The target is an SRPBCC family protein from Acidimicrobiia, and the stretch used here may be one domain of it. The binder is a minibinder of 93 residues.

Target sequence: MHTSAELVVDDATTAELFEHVATLDRYPPWMRLVHRVEPAEPDGGRPAWWVELRGRIGPFARSKRLRMVRTLHEPGERVRFERAEYDERDHAAWTLTATVADVPGGARVVTDLEYTGSVWIGGALRRVLDDEIRRGRGLLTELVVSGRTR

Starting binder: MRKPTEEEIEAFIEIAKEYKERLPPKTAISSLGFLIILLSKKNKGNFEDEFHAIVEDLFPEESKETIKEELDFGYFFAEFFAEDDESDIEIVN

Folding the sequences together gives this model.
Amino acid sequence: MHTSAELVVDDATTAELFEHVATLDRYPPWMRLVHRVEPAEPDGGRPAWWVELRGRIGPFARSKRLRMVRTLHEPGERVRFERAEYDERDHAAWTLTATVADVPGGARVVTDLEYTGSVWIGGALRRVLDDEIRRGRGLLTELVVSGRTR
Amino acid sequence: MRKPTEEEIEAFIEIAKEYKERLPPKTAISSLGFLIILLSKKNKGNFEDEFHAIVEDLFPEESKETIKEELDFGYFFAEFFAEDDESDIEIVN
């Protein structure tokens, strides 16, 4: 299953925007679903993270812990993270790809999620990503603006 | 897969009425969708059809399309976080 969401930041360069999506530890301030990120032991020299996804629905909250490895890094352009667990169980595959590009008046990031789990949930994942992007647009814009003053 | 007993149906109705009173309609319905999956798995049953009908009866102001969409979102939430091992479930205020 594939789903994607897009975010445009006015007056940003691709380099400025890419800084906030190139490592998973930069996601929690603007993507609420990514609740906590800690460094994990590198995988063949590639950086890795423990990621806690946390969702809330009504009176319930649940967390899911994933180990993610950065498997593609094209500075200023594209990054890909893939799930890689230590145990021998056949876990659902997760691939998150973030691609930045110039647009008139700013820069755009497109996030692509690929999921091959036992549950087919394409429409729901799109809704989650769309909600996260809508909620996080102002936050990511603010992070990019703040980064300029440093 | 077994169907819910009358006692389980009555308990679900009581919970659904409480959620209807305490939460916005869409949030109540999606939360009930999450609960339907939890109860089905806990009891090794399939409660979706019976409990879906109960939600339709309790939320007559919502269209059947909206109810299905919100229940499906609750189902997704439950399945997504449960697909590897059972995660801890927290009840928040």

Every structure and every change in binding described here is a computational model's prediction, not an experimental observation.

In the modelled complex, the starting binder lays its fourth helix across the target. Phe73, Phe76, Phe77, Phe80 and Phe81 line this helix and pack on a surface that includes target Ile57, Ala124, Leu125 and Val128. Helix 2 adds Phe34, which packs on target Ile57, Phe60 and Arg62, while Tyr19 on helix 1 rests on target Pro59 and Phe60. Around this greasy center the target is strongly basic, and the binder answers with acids: Glu70 pairs with target Arg127, Glu83 with Lys64, Asp84 with Lys64 and Arg83, Asp85 with Arg89, and Glu90 with Arg54. The last three belong to the C-terminal tail, which also runs Ile89, Ile91 and Val92 along the target's Arg56 to Arg62 stretch. Helix 3 makes no steady contact.

### Variant 1: D88E

This edit lengthened an acidic side chain in the C-terminal tail. It is predicted to bind better than the starting design, and it became the parent. The contacts do not explain why. Asp88 only grazed target Ala61, Arg62 and Ser63, and Glu88 does little more, brushing Ala61 and Arg62. Elsewhere the model even loses interactions: Phe76 no longer packs on target Val128, and both the backbone hydrogen bond of Asp84 and the salt bridge of Asp85 to target Arg89 disappear.

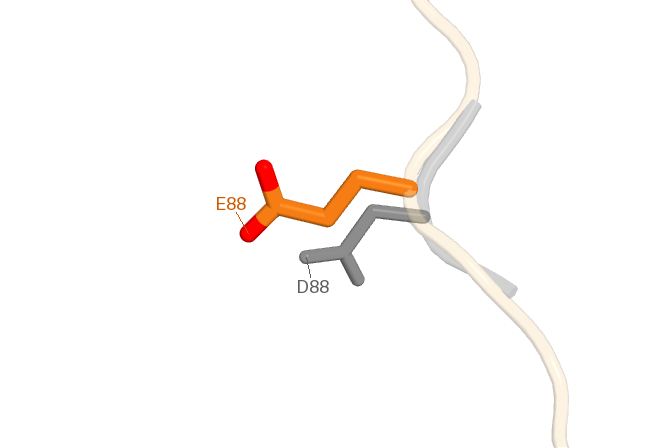
The D88E edit in the C-terminal tail, old side chain in gray and new one in orange, with no target residue (blue) close enough to be drawn. Only one of the repeated predictions is pictured each time, with dashes for its possible hydrogen bonds; the text follows the consensus of the predictions, so the two can differ.

### Variant 2: S31G/E70Q/F81A

One edit fell on helix 2 and two on helix 4. Together they are predicted to diminish binding severely, so the parent stayed as it was. In the parent, Ser31 lay lightly against the target, Glu70 formed a salt bridge with target Arg127, and Phe81 packed on target Arg54, Gly55, Arg62, Ser63 and Lys64. The variant's own placement was too uncertain to read new contacts from. The edits removed a charge and a large aromatic side chain, and either loss could plausibly matter, but the shares cannot be separated.

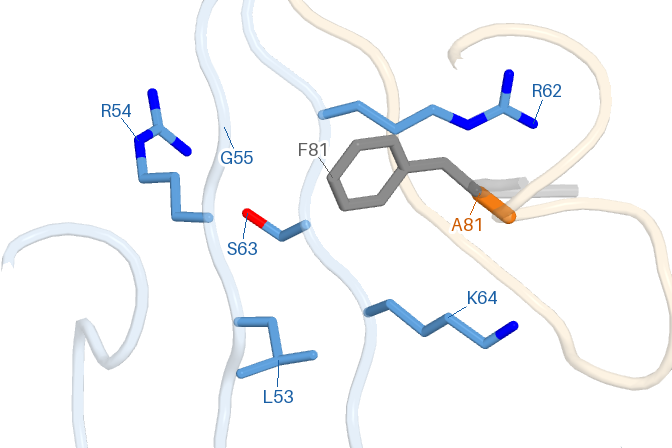
The F81A edit on helix 4, beside target Arg54, Gly55, Arg62, Ser63 and Lys64.

### Variant 3: E90H

Here a single acid in the tail was replaced by histidine. The variant is predicted to bind worse than the parent and was set aside. Glu90 had formed a salt bridge with target Arg54 and a backbone-to-backbone hydrogen bond with target Ala61; His90 keeps only a light touch on Ala61. Glu88 gains a backbone hydrogen bond with target Ser63, while Asp84 stops packing on target His91. The likeliest reason for the loss is charge, since histidine cannot offer Arg54 the negative partner that glutamate did.

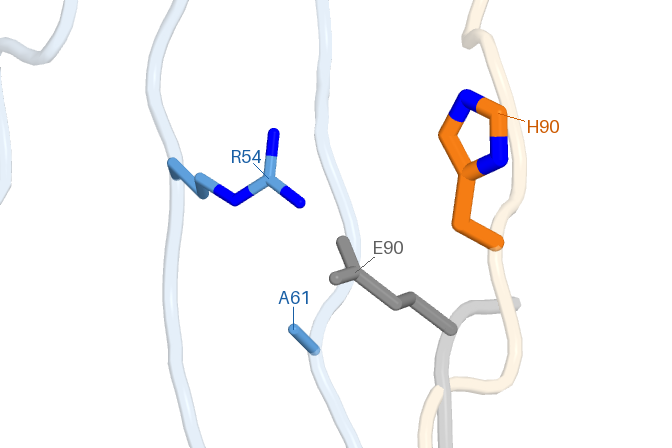
The E90H edit in the C-terminal tail, near target Arg54 and Ala61.

### Variant 4: V55I

This edit enlarged a hydrophobic side chain on helix 3. Predicted binding is essentially unchanged, and the parent was kept. Neither Val55 nor Ile55 has a steady contact with the target, which fits the flat result. The one difference at the interface is distant: the backbone of Asn93, the binder's last residue, picks up a hydrogen bond to target Arg56, with no visible benefit in the prediction.

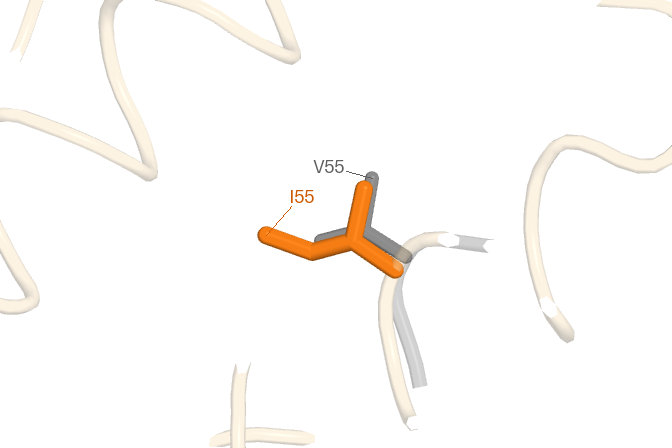
The V55I edit on helix 3, with no target residue close enough to be drawn.

### Variant 5: D85G/I89V

Both edits lie in the C-terminal tail. The pair is predicted to boost binding, and the variant became the new parent. Asp85 had no steady contact in the previous parent, and Gly85 has none either. Val89 packs on target Phe60 and Arg62 just as Ile89 did, so the slightly smaller side chain still serves this partly hydrophobic spot. Nearby, the backbone of Asp84 regains its hydrogen bond to target Arg89, and Glu90 now packs on target Ala61. These small gains may contribute, but which edit produced them is unknown.

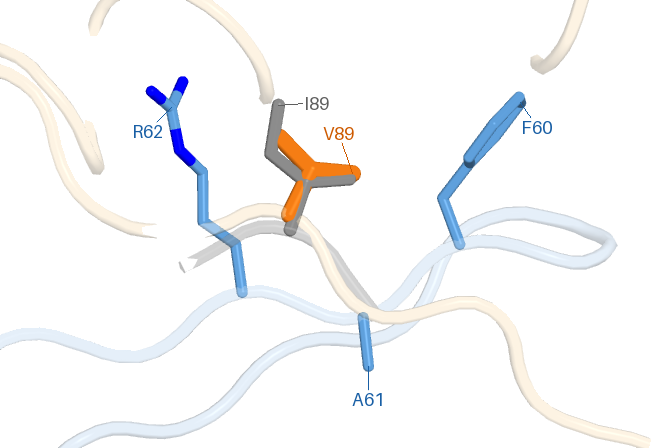
The I89V edit in the C-terminal tail, near target Phe60, Ala61 and Arg62.

### Variant 6: F77I/F81Q/V92Y

Two phenylalanines on helix 4 and a valine near the end of the tail were exchanged at once. The model expects far worse binding, and the parent remained in place. Phe77 had packed on target Gly55, Arg56, Ile57 and Arg62, and Phe81 on a neighboring patch from Leu53 to Lys64. Val92 had packed on target Arg56 and Pro59 while its backbone hydrogen-bonded with that of Pro59. No dependable placement emerged for the new side chains. Loss of aromatic surface on helix 4 is a reasonable suspect, though V92Y may share the blame.

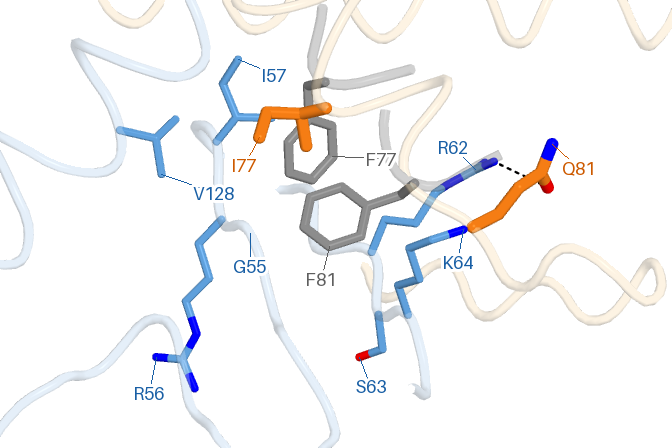
The F77I and F81Q edits on helix 4, facing target Gly55, Arg56, Ile57, Arg62, Ser63, Lys64 and Val128.

### Variant 7: M1G/Y19F/D57E

These edits touched the N-terminus, helix 1 and helix 3. Combined, they are predicted to bind better, and the result was carried forward as the parent. Residues 1 and 57 have no steady target contact before or after. At position 19, tyrosine packed on target Phe60, whereas phenylalanine packs on both Pro59 and Phe60. That added contact between nonpolar groups may help, but the other two edits were never tested apart from it. The model also drops a contact between Asp72 and target Ile121.

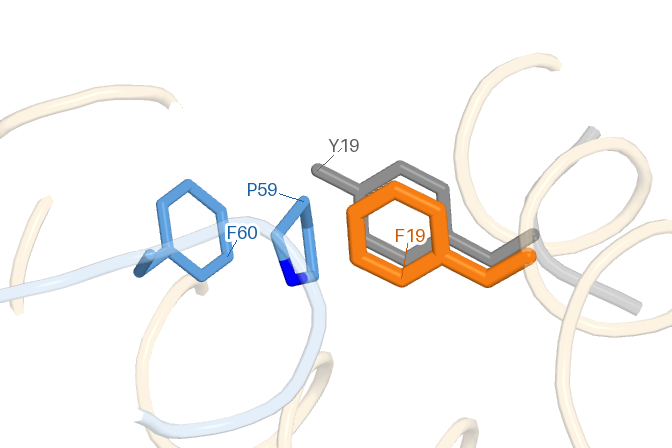
The Y19F edit on helix 1, beside target Pro59 and Phe60.

### Variant 8: S31T/E83D/S87D

This variant changed helix 2, helix 4 and the tail together. It is predicted to bind worse, and the parent was retained. Thr31 preserves the side-chain hydrogen bond to the backbone of target Gly58. Asp83 keeps the salt bridge with target Lys64 but loses both the hydrogen bond and the packing that Glu83 had with Tyr115. Asp87 merely skims target Arg62, where Ser87 had hydrogen-bonded through both backbone and side chain. The losses at 83 and 87 are each plausible causes, and this variant alone cannot divide them.

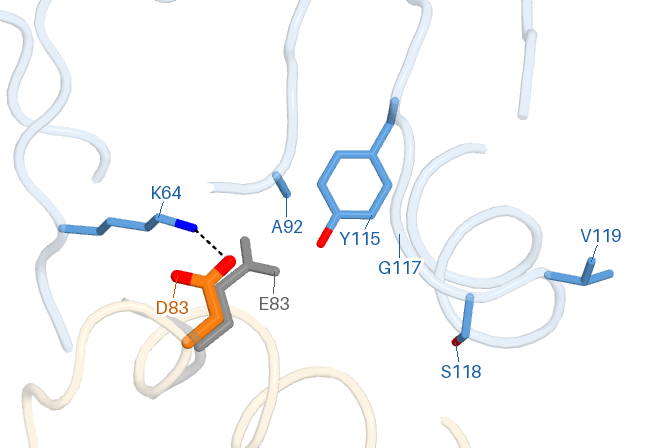
The E83D edit on helix 4 as modelled alongside S31T and S87D, near target Lys64 and Tyr115.

### Variant 9: E83D

Now the helix 4 edit stood alone. Predicted binding again falls below the parent's, so the design was not adopted. Asp83 holds its salt bridge with target Lys64 and adds one with Arg83, yet it loses the hydrogen bond to Tyr115 and the packing on that ring. Phe80 also lets go of Lys64. Because the charge is unchanged, the shorter side chain is the probable cause: aspartate appears unable to serve Lys64 and Tyr115 together. This edit is therefore unfavorable by itself in the model, without help from the changes at 31 and 87.

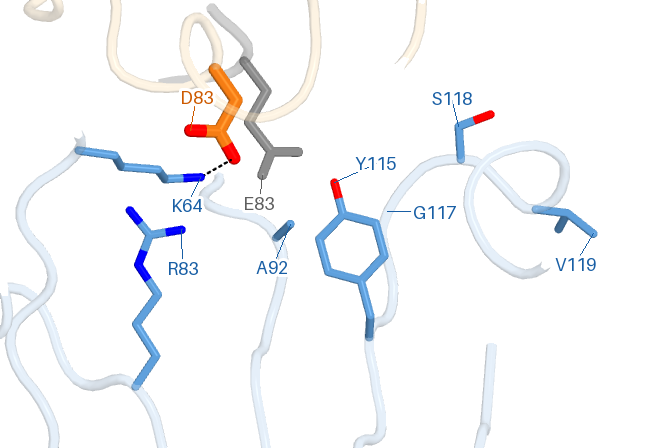
The E83D edit on its own, near target Lys64, Arg83 and Tyr115.

### Variant 10: F77G/F81Q/E83D

All three edits sit on helix 4. Binding is predicted to be far worse, and the parent stood. The parent's Phe77 and Phe81 covered neighboring parts of the target between Arg54 and Lys64, while Glu83 joined Lys64 and Tyr115. The model gave no trustworthy position for any of the replacements. E83D alone produced a smaller drop, so the severity here points to the two phenylalanine edits, singly or together. Glycine has no side chain to pack, and glutamine is polar and not aromatic.

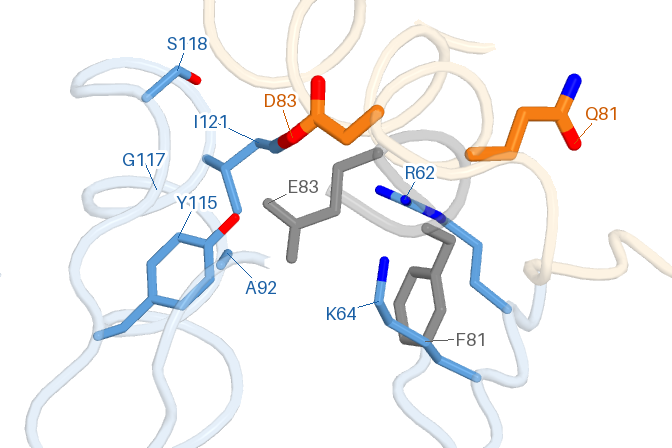
The F81Q and E83D edits on helix 4, near target Arg62, Lys64 and Tyr115.

### Variant 11: F19I/E90M/V92A

Helix 1 and two tail positions were edited here. The outcome is a predicted loss of binding, and the parent was kept. Ile19 has no steady contact, although Phe19 had packed on target Pro59 and Phe60. Met90 packs on Arg54, Ala61 and Arg62 and retains the backbone hydrogen bond with Ala61, but it has no charge to pair with Arg54. Ala92 still packs on Arg56 and keeps its backbone bond to Pro59, though not the packing there. Any of these losses might matter; the comparison does not rank them.

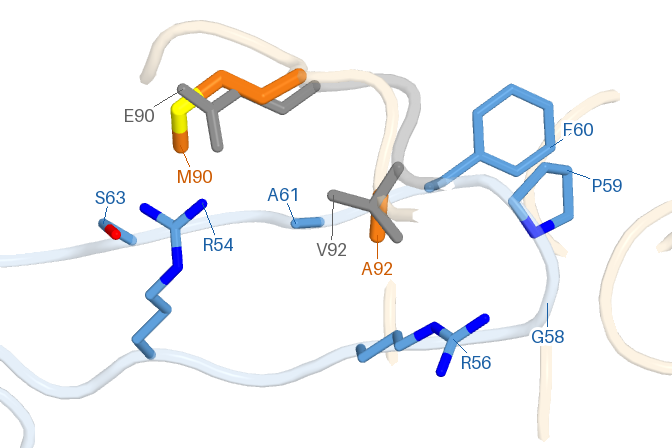
The E90M and V92A edits in the C-terminal tail, near target Arg54, Arg56, Pro59 and Ala61.

### Variant 12: A78F/E79M/E90A

Two hydrophobic side chains were introduced on helix 4 and an acid was removed from the tail. Together the edits are predicted to bind far worse, leaving the parent unchanged. Both helix edits gain contact: Phe78 packs on target Arg62 and Met79 on Ile121. Against that, Ala90 loses the salt bridge with Arg54, and Phe76 no longer packs on Ala124 or Leu125. The bulk added to the helix may have disturbed its neighbors, an inference the combined edits cannot confirm. New contacts, at any rate, did not ensure better predicted binding.

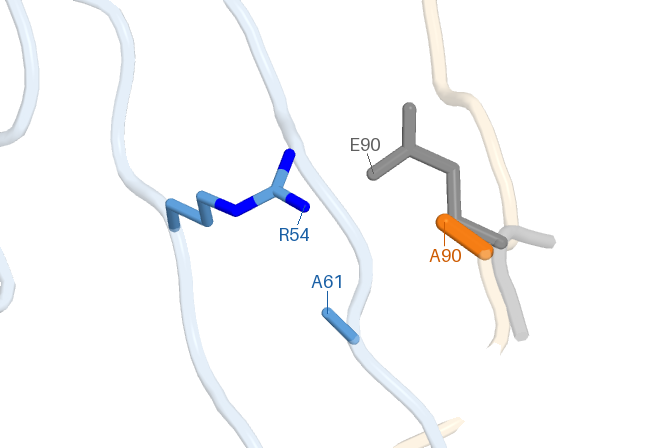
The E90A edit in the C-terminal tail, near target Arg54 and Ala61.

### Variant 13: E70S/F73E/V89D

Two helix 4 residues and one tail residue changed character. Predicted binding drops sharply, and the variant was not carried forward. Ser70 makes no steady contact where Glu70 had a salt bridge with target Arg127. Glu73 grazes Ile57, having lost the packing of Phe73 on Ile57, Arg127 and Val128. Asp89 barely reaches Arg62 and no longer covers Phe60. Placing charge where hydrophobic side chains had packed is a likely problem, but the harm cannot be assigned to one position.

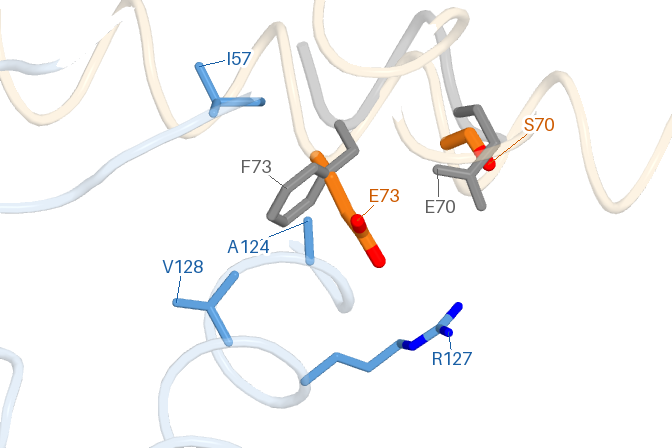
The E70S and F73E edits on helix 4, near target Ile57, Ala124, Arg127 and Val128.

### Variant 14: S30D/D84E

An acid was added on helix 2, and another was lengthened where helix 4 gives way to the tail. The model predicts much worse binding, so the parent held. Asp30 looks favorable on paper: it still packs on target Ile57 and gains a salt bridge with Arg127. Glu84 keeps its salt bridge with Arg83 and hydrogen bond to His91, but loses the salt bridge with Lys64, the backbone hydrogen bond to Arg89 and the packing on His91. The longer side chain may fit this crowded polar site less well, though S30D was not tested separately.

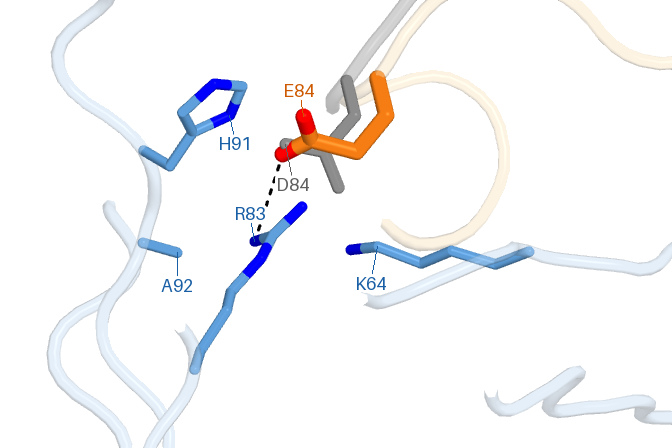
The D84E edit at the end of helix 4, near target Lys64, Arg83 and His91.

### Variant 15: F73N/E83D/G85S

This set combined two helix 4 edits with one in the tail. It is predicted to diminish binding greatly, and the parent was again retained. Asn73 only brushes target Ile57 and Arg127, in place of the firm packing of Phe73. Asp83 keeps Lys64 but loses Tyr115, as it did alone. Ser85 has only glancing contacts, as Gly85 did. The fall exceeds that of E83D by itself, so the other edits probably add to it; the smaller, polar asparagine is a plausible contributor.

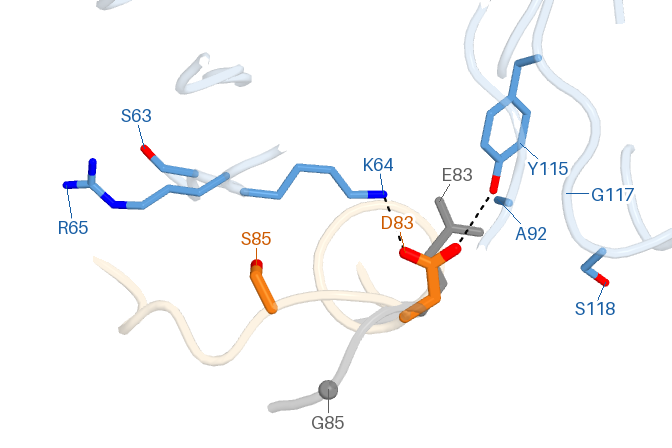
The E83D and G85S edits, near target Lys64, Arg65 and Tyr115.

### Variant 16: F19E/F34H

Two aromatic residues were replaced, one on helix 1 and one on helix 2. Predicted binding is about level with the parent's, and the parent was kept. Glu19 still packs on target Pro59 but leaves Phe60. His34 maintains the packing on Ile57, Phe60 and Arg62 and adds a hydrogen bond to Arg62. Some backbone and side-chain hydrogen bonds elsewhere are lost. Histidine is also aromatic, which may be why it can stand in here, although the two edits could be masking opposite effects.

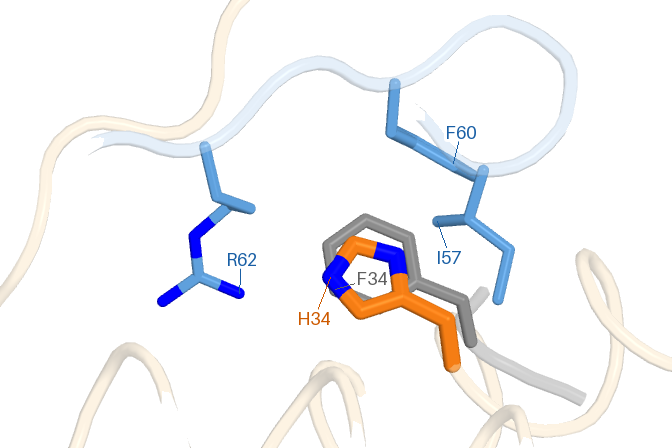
The F34H edit on helix 2, near target Ile57, Phe60 and Arg62.

### Variant 17: F34I

The same helix 2 position was then edited alone. Isoleucine is predicted to bind far worse than phenylalanine, and the parent was not replaced. Ile34 still packs on target Ile57 and Phe60 but no longer on Arg62. Ser30 loses its packing on Ile57, and Ser31 its hydrogen bond to the backbone of Gly58. Isoleucine is hydrophobic but not aromatic, so a flat ring against Arg62 may be what this position needs, a reading that also fits His34.

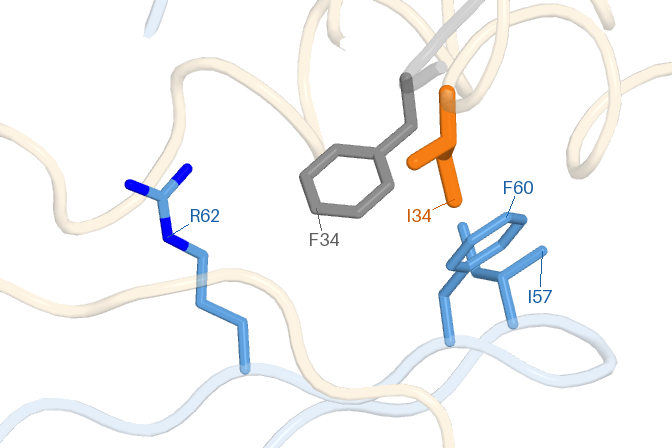
The F34I edit on helix 2, near target Ile57, Phe60 and Arg62.

### The final design

The best design overall is the parent that emerged from M1G/Y19F/D57E, which also carries D88E and D85G/I89V. It is predicted to bind far better than the starting design.

Final binder: GRKPTEEEIEAFIEIAKEFKERLPPKTAISSLGFLIILLSKKNKGNFEDEFHAIVEELFPEESKETIKEELDFGYFFAEFFAEDGESEVEIVN

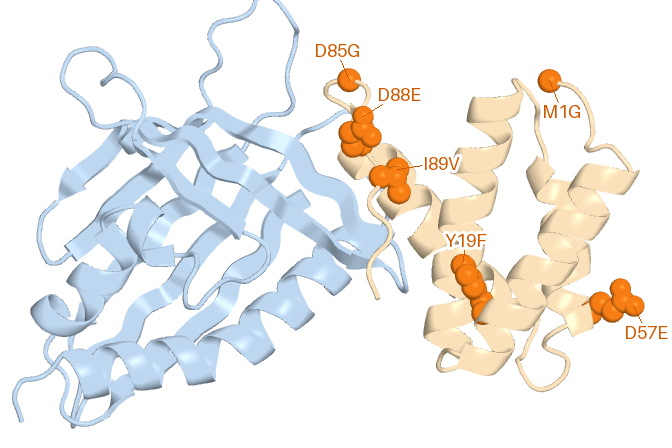
The whole final complex, target in pale blue and binder in pale orange, with the side chains that differ from the start shown as orange spheres.

### What this target wants from a binder

The predictions favor an aromatic center with acids around it. Phe34 has the clearest support: isoleucine alone was strongly unfavorable, while histidine was tolerated alongside F19E. On helix 4, Phe73, Phe77 and Phe81 pack on the target, and every variant that replaced one of them was predicted to be far worse. Those edits always came in groups, so keeping all three is prudent rather than proven. Position 19 seems more forgiving.

Acids should match the target's basic residues in both charge and length. Glu83 is best left as glutamate, since aspartate alone lost Tyr115 and predicted binding. Glu90 suits Arg54; histidine alone was worse, and methionine and alanine appeared only in weaker combinations. Glu70, facing Arg127, and Asp84, facing Lys64 and Arg83, look worth keeping, with less certainty because their edits were never isolated.

In the tail, a modest hydrophobic residue at 89 suits Phe60 and Arg62, and valine at 92 suits Arg56 and Pro59. The predictions advise against putting polar or charged groups where phenylalanines pack, shortening Glu83, or adding bulk on helix 4 merely to gain contacts. They also urge some humility: D88E helped without a visible reason, and a new salt bridge at position 30 did not rescue the variant that carried it.